A binder at this site has to cover several nonpolar side chains while also accommodating exposed backbone groups, polar amides and a charged arginine. The target is a GAF domain-containing protein from Comamonadaceae, and the binder is a nanobody. All structures and outcomes here are computed predictions, which experiments might contradict.

Target sequence: MSAPQDDPLVAQAYGLLVATADHRGDAALDENVHKVLAVLRSRMKMDVVFVSRFENGQRIFKAVDAAPRTAGHVRPGHGDPLEESWCHRIVNGRLPQYIHDAAPLVESGEAPPSGKGIGTHLSVPVVLSDGQVFGTLCAFAFHVNEDVSLQDVWRLRAVADLIAKRIEPDKA

Starting nanobody: EVQLVESGGGLVQAGESLRLSCAASGSIEGINEMGWYRQPPGKQREGVAAILSDGGTLYAESVKGRFAISKANAKNTVYLQMNSLRPEDTAVYYCKVLTIYREYWGQGTQVTVSS

Structure prediction before any mutation:
């Protein structure tokens, strides 16, 4: 990808996260991050989009945008043990970053039962400037979403990189 | 500690092919993605191709149909087959491995395509 603005979704995220002259660094997942999550959900036609953080053996939901009918499914500030989380299994390579339909994986036990009802699921690592993984940026629907494909992984990763820049303005 | 070693770069004529390889040294768990980035002269580093943990592949639009990424059945080695090379493909090519904990980069290998 030659420039962040070549993709309209990525360009909009860049405007909100990097090009905006505003206060940063004291709120890890601020209002502009939430606006980007809403843009992702709308543009990708998903039901839930969230950022999580891996900390102290837990995966913690840090910011969530969800369709009204799915309220409460993923709650900010709540978390699960890493070993039981989708996010950790995906970053560890045990689950794919792009899942067309999660139902067979839940039925087989390859995916945690917390994913019951999920169809299409995308998840990418959020990587900080020092190369460390902060957590994940995830988007999913409670149905199979034919408008999303494997190529959207790279699009989502570009946005995750912008979120990482927003999270750590104090770091080199 | 993980080190990535690229090989296979060089000088070729337009229309020719090269195959890059990247071997990871050390023990690596939790590989999420292996891929190739390039930095053309005077430009920013850009993604070229990636292979994900489930075998899915991604390509930059400029290289689709000409480049093919693959992974050896043995772990920790990724290849980039570059066919129908163009002068615009001239760049330093970098291997990247992303794990659950961090990302790693190789030192890069020069590919120069003359017309």
């Amino acid at each position: 990808m030659s420039a962040p603005q070549d993709d309209p979704l990525v360009a909009q995220a860049y405007g909100l996260l990097v090009a905006t002259a505003d206060h940063r660094g004291d709120a890890a997942l601020d209002e502009n991050v939430h606006k980007v999550l809403a843009v992702l959900r709308s543009r990708m036609k998903m039901d839930v989009v969230f950022v999580s953080r891996f900390e102290n053996g837990q995966r913690i939901f840090k910011a969530v945008d969800a369709a009204p009918r799915t309220a409460g499914h993923v709650r900010p500030g709540h978390g699960d043990p890493l070993e039981e989380s989708w996010c950790h299994r995906i970053v560890n390579g045990r689950l794919p970053q792009y899942i067309h339909d999660a139902a067979p994986l839940v039925e087989s036990g390859e995916a945690p039962p917390s994913g019951k009802g999920i169809g299409t699921h995308l998840s990418v690592p959020v990587v900080l400037s020092d190369g460390q993984v902060f957590g994940t940026l995830c988007a999913f629907a409670f149905h199979v979403n034919e408008d999303v494909s494997l190529q959207d992984v790279w699009r989502l990763r570009a946005v995750a990189d912008l979120i990482a820049k927003r999270i750590e303005p104090d770091k080199a | 500690e993980v080190q990535l070693v690229e090989s296979g770069g060089g000088l070729v004529q337009a229309g020719e092919s090269l195959r890059l390889s990247c071997a990871a040294s050390g023990s690596i768990e939790g590989i999420n993605e292996m891929g190739w980035y390039r930095q053309p002269p005077g430009k920013q580093r850009e993604g070229v191709a990636a292979i994900l943990s489930d075998g899915g592949t991604l390509y930059a639009e400029s290289v689709k149909g000409r480049f093919a990424i693959s992974k050896a059945n043995a772990k920790n080695t990724v290849y980039l087959q570059m066919n129908s090379l163009r002068p615009e493909d001239t760049a330093v090519y970098y291997c990247k491995v992303l794990t659950i904990y961090r990302e790693y980069w190789g030192q890069g290998t020069q590919v120069t395509v003359s017309s």

Numbering runs sequentially along each chain, without an antibody scheme. Each variant is made from the incumbent, the best design so far, and compared with it. Substitutions are always in the binder.

What do Tyr59→Ile in CDR2 and Ile100→Gly and Glu103→Leu in CDR3 do to the starting design?

Result: Predicted binding is about unchanged, so the start remains the incumbent. Gly100 gives up isoleucine's packing against target His88, Val91 and Asn92. Leu103 keeps the contact with target Val127 and the backbone hydrogen bond to target Gly131, but loses the salt bridge to target Arg157. Position 59 stays peripheral. The lost contacts may be dispensable, or their loss may be offset.

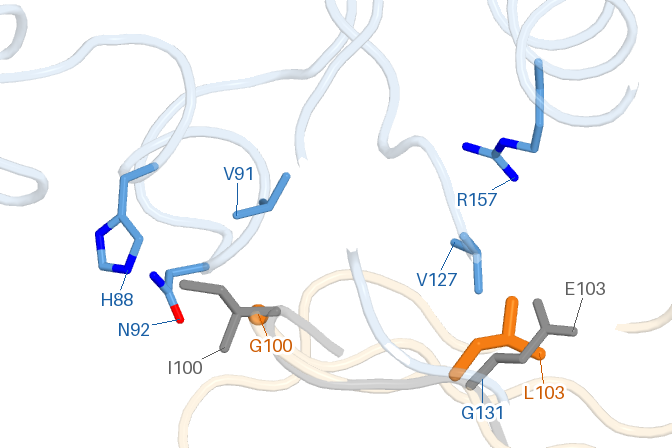
Glu103→Leu and Ile100→Gly, with old side chains gray, new ones orange, and target His88, Val91, Asn92, Val127, Gly131 and Arg157 blue. These views use one predicted model apiece and draw its polar contacts as dashes; the text follows the consensus of the predictions, so the two can differ.

How does Ser53→Leu in CDR2 fare alongside Ile100→Leu and Tyr101→Phe in CDR3?

Result: The calculation disfavors this variant. In the incumbent, Ser53 rests against target Gly93, Ile100 lies on the patch around target Val91, and Tyr101 pairs its backbone with target Val133. The variant cannot be placed reliably, leaving the cause unresolved.

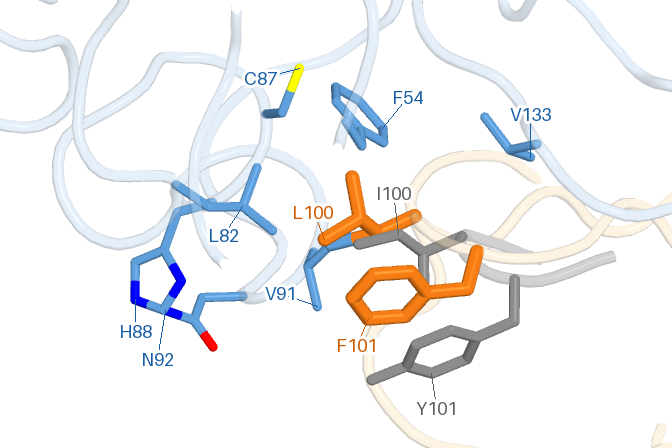
Ile100→Leu and Tyr101→Phe near target Phe54, His88, Val91, Asn92 and Val133.

What follows from Ile100→Gly, Tyr101→Met and Glu103→Leu, all in CDR3?

Result: The set is predicted to improve binding and becomes the incumbent. Gly100 trades side-chain packing for a backbone hydrogen bond to target Val91, perhaps helped by glycine's flexibility. Met101 keeps the backbone bond to target Val133, and Leu103 lies against target Val127 and Gly131, a reasonable setting for a nonpolar side chain. This variant differs from the first at both 59 and 101, so methionine alone cannot take the credit.

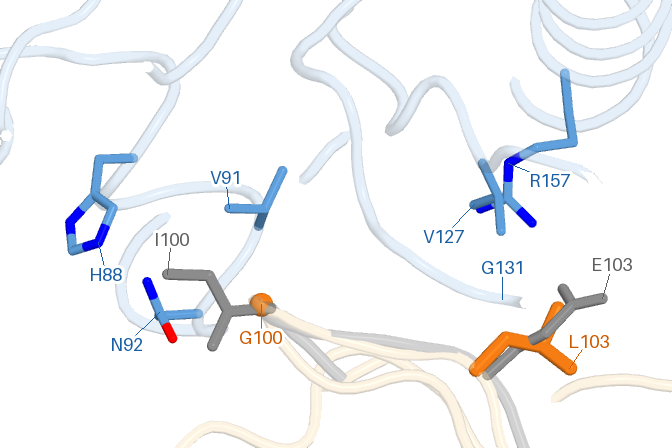
Ile100→Gly and Glu103→Leu near target Val91, Val127, Gly131 and Arg157.

What happens with Ser53→Asp and Gly56→His in CDR2, plus Met101→Pro?

Result: They are strongly disfavored by the calculation. Pro101 retains a backbone bond to target Val133, but Asp53 only grazes target Gly93, and His56 finds no lasting partner. The binder shifts, and its Asn32 loses hydrogen bonds to target Ile90 and Gln97. Proline's rigidity or the altered CDR2 could be responsible.

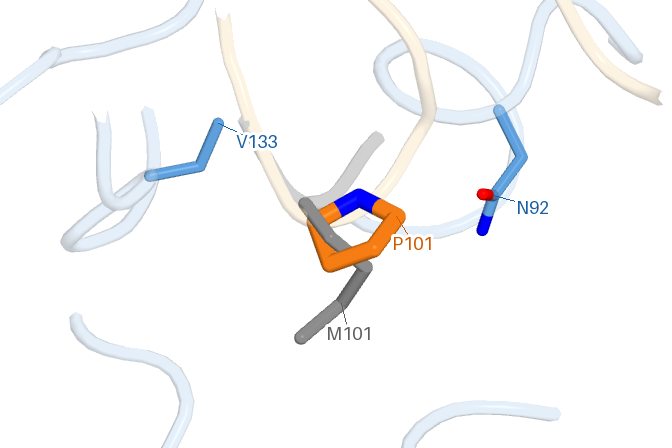
Met101→Pro beside target Asn92 and Val133.

How do Leu52→Gln in CDR2 and Leu98→Met and Leu103→Phe in CDR3 compare with the incumbent?

Result: Predicted binding is greatly impaired. The three leucines cover target Val153, Pro125 and Val127, respectively, and their replacements yield no dependable binding geometry. Added polarity or changed shape may fit these nonpolar spots poorly.

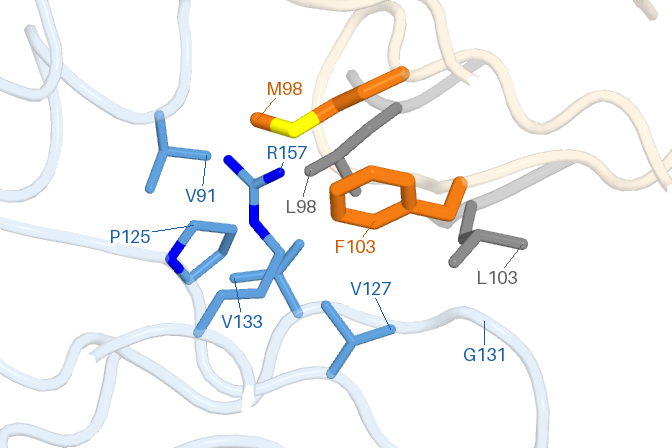
Leu103→Phe and Leu98→Met near target Pro125, Val127, Gly131 and Val133.

What does Thr57→Tyr in CDR2 do alone?

Result: The calculation strongly disfavors it. Threonine brushes target Leu150 and Gln151, while tyrosine brushes only Leu150. These contacts do not explain so large a penalty.

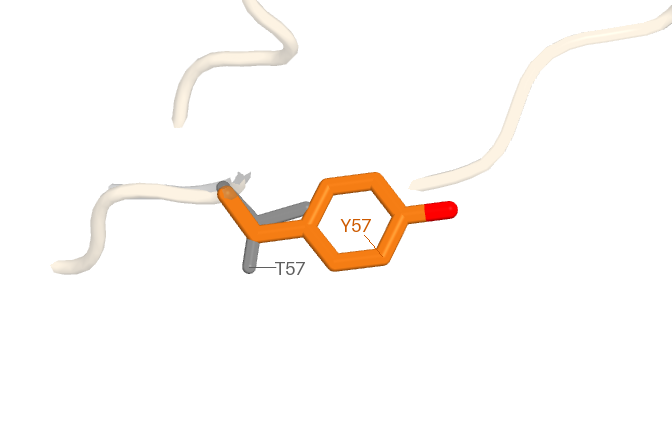
Thr57→Tyr, with no target residue near enough to be drawn.

What about Tyr59→Phe, which removes a hydroxyl from CDR2?

Result: The calculation is essentially indifferent, and Tyr59 stays. Tyrosine skims target Trp154, whereas Phe59 makes a backbone hydrogen bond with target Gln151. Meanwhile, binder Leu103 loses its packing against target Gly131, so small changes may cancel.

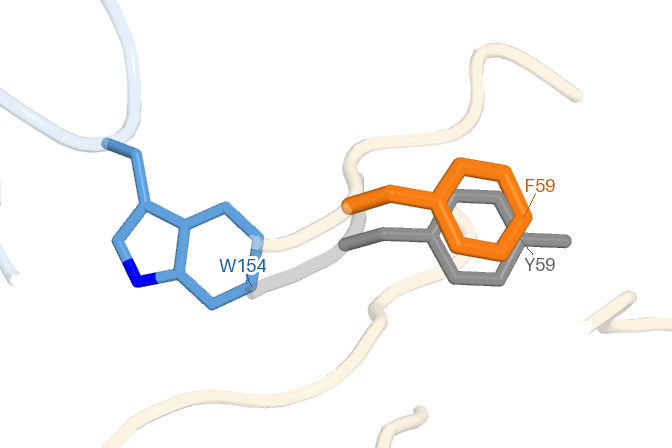
Tyr59→Phe beside target Trp154.

How does the design respond to Gly100→Val?

Result: This substitution is predicted to impair binding severely. Glycine bonds to the backbone of target Val91, while valine leaves the binder's placement uncertain. The present loop may need a conformation that glycine adopts more easily. Bulk alone is an incomplete explanation, since the starting loop accommodates isoleucine here.

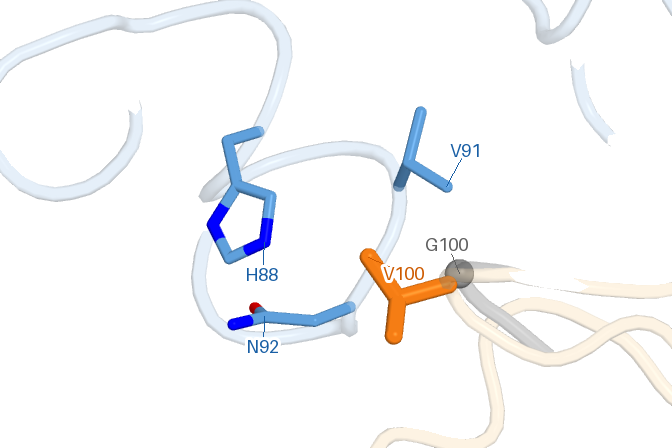
Gly100→Val near target His88, Val91 and Asn92.

What comes of changing CDR1 with Gly30→Asp, Ile31→Leu and Glu33→Phe?

Result: The trio is heavily disfavored by the calculation, and no reliable complex emerges. Gly30 and Ile31 make only glancing contact around target Asn92, but Glu33 forms a salt bridge with target Arg157. Phenylalanine cannot supply that charge, a plausible cause that this variant does not isolate.

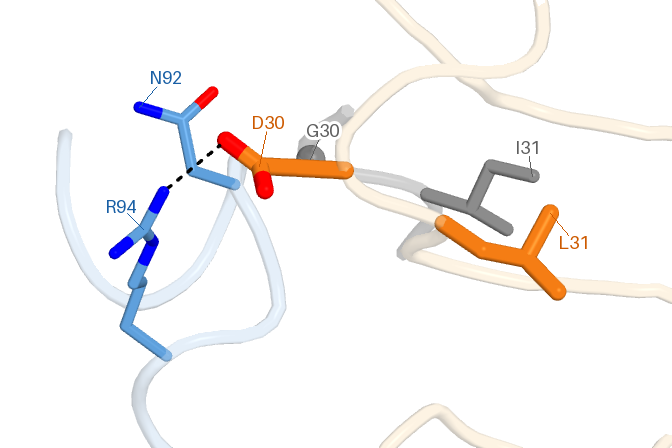
Gly30→Asp and Ile31→Leu near target Asn92 and Arg94.

Where do Tyr59→Lys, Leu98→Lys and Leu103→Ile lead?

Result: They greatly impair predicted binding, leaving no trustworthy arrangement to inspect. In the incumbent, Leu98 covers target Pro125 and Leu103 meets target Val127. Lysine at 98 could bury a charge on nonpolar surface, although the other substitutions may contribute.

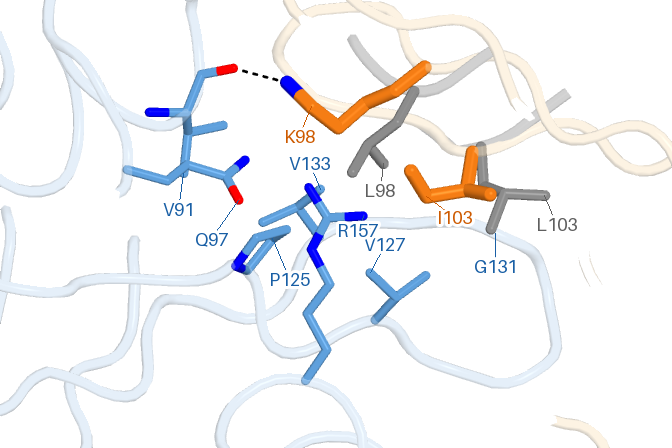
Leu103→Ile and Leu98→Lys near target Pro125, Val127, Gly131 and Arg157.

What is the effect of Leu58→Phe in CDR2?

Result: It is disfavored by the calculation. Leucine nestles among Leu150, Gln151, Val153 and Trp154 on a target helix. Phenylalanine gives up target Gln151 and reaches target Met1. Other contacts appear, but binder Gly100 loses its bond to target Val91, suggesting that fitting the ring has a cost elsewhere.

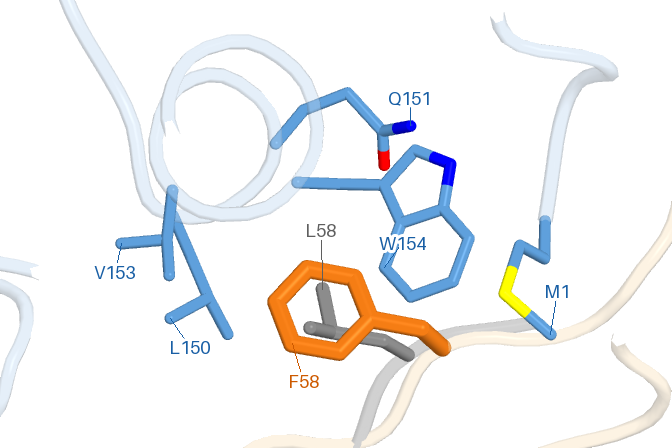
Leu58→Phe among target Met1, Leu150, Gln151, Val153 and Trp154.

How does Lys96→Ser, at the base of CDR3, fare?

Result: The calculation favors it, and it joins the incumbent. Lysine holds a positive charge close to target Arg157, whereas serine has no persistent target contact. Relief of repulsion is the likely benefit, showing how a substitution can help without adding a contact.

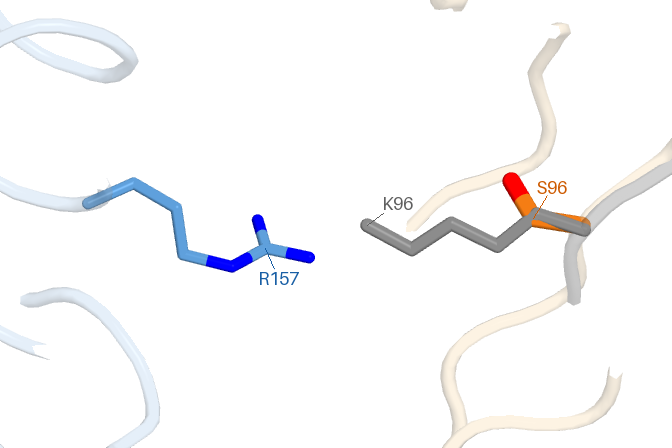
Lys96→Ser near target Arg157.

What does Leu58→Tyr do in this background?

Result: Binding is predicted to be sharply impaired. Tyrosine keeps three of leucine's helix partners but loses target Gln151. Binder Ser53 and Asp54 also lose their packing against target Gly93 and Pro96. As with phenylalanine, an aromatic ring here seems to disturb the fit elsewhere.

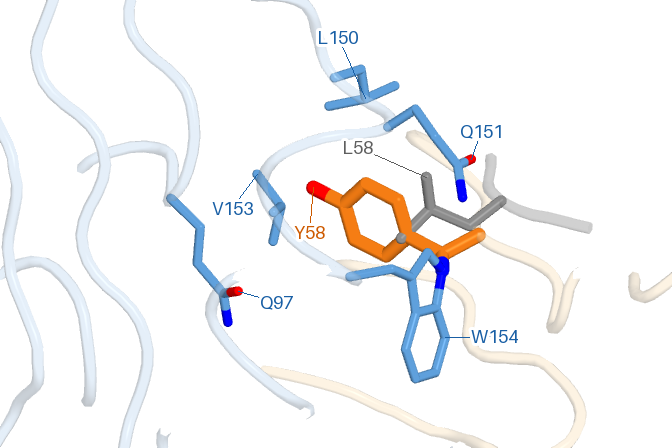
Leu58→Tyr among target Gln97, Leu150, Gln151, Val153 and Trp154.

What follows from Asn32→Ala in CDR1?

Result: It is predicted to improve binding and is carried forward. Asparagine touches target Val91 and Gln97 and hydrogen-bonds to the latter, while alanine keeps only the Val91 contact. A methyl group suits that nonpolar neighbor, and the amide's hydrogen bond may not have repaid the cost of shedding water.

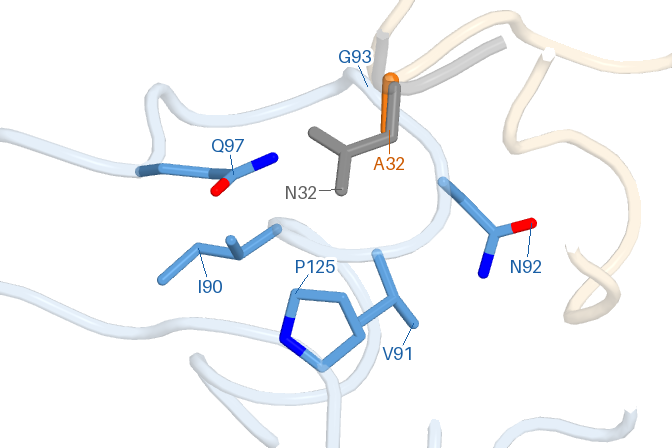
Asn32→Ala near target Ile90, Val91, Gln97 and Pro125.

How do Leu52→Ile, Thr57→Tyr and Leu98→Tyr behave together?

Result: The calculation strongly disfavors them. Tyr98 extends beyond target Pro125 to Val91 and Val133, and Tyr57 gains a backbone hydrogen bond with target Gln151. However, Ile52 loosens leucine's hold on target Gln97 and Val153, and binder Ala32, Glu33 and Ala50 lose contacts with target Val91, Gln97 and Trp154, respectively. Thr57→Tyr also carries a large penalty alone, so Tyr98 need not be at fault.

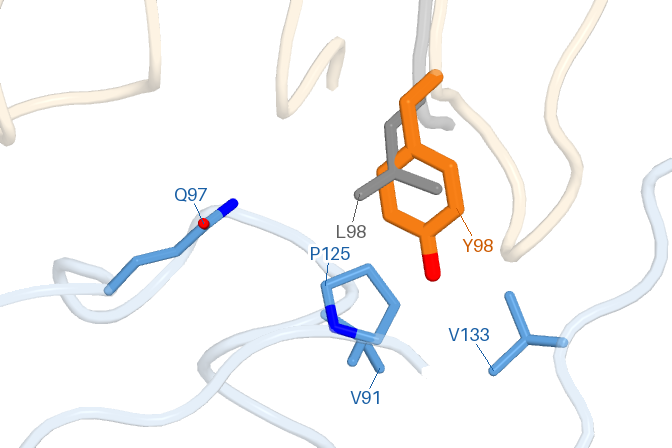
Leu98→Tyr near target Val91, Gln97, Pro125 and Val133.

The best design overall carries Asn32→Ala, Lys96→Ser, Ile100→Gly, Tyr101→Met and Glu103→Leu. The calculation strongly favors it over the start and models its interface with confidence.

Final sequence: EVQLVESGGGLVQAGESLRLSCAASGSIEGIAEMGWYRQPPGKQREGVAAILSDGGTLYAESVKGRFAISKANAKNTVYLQMNSLRPEDTAVYYCSVLTGMRLYWGQGTQVTVSS

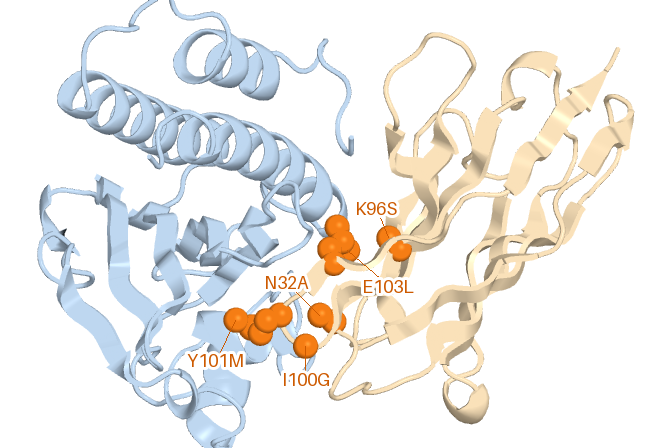
The whole final complex, with the target pale blue, the binder pale orange, and side chains that differ from the start as orange spheres.

Against this target, the predictions favor moderately sized nonpolar side chains, with leucines at binder positions 52 and 58 on the target helix bearing Val153, and at 98 and 103 on target Pro125 and Val127. Binder Met101 covers target Phe54, His88 and Val91. Hydrogen bonds from binder positions 101 to 103 engage the target backbone at Val133, Asp130 and Gly131, and glycine is preferred to valine at 100 in this loop.

The predictions also favor a small alanine at binder position 32 and a neutral residue at 96, with Glu33 retained opposite target Arg157. They argue against positive charge near that arginine, aromatic rings at 58, tyrosine at 57, and new contacts that come at the expense of the existing fit.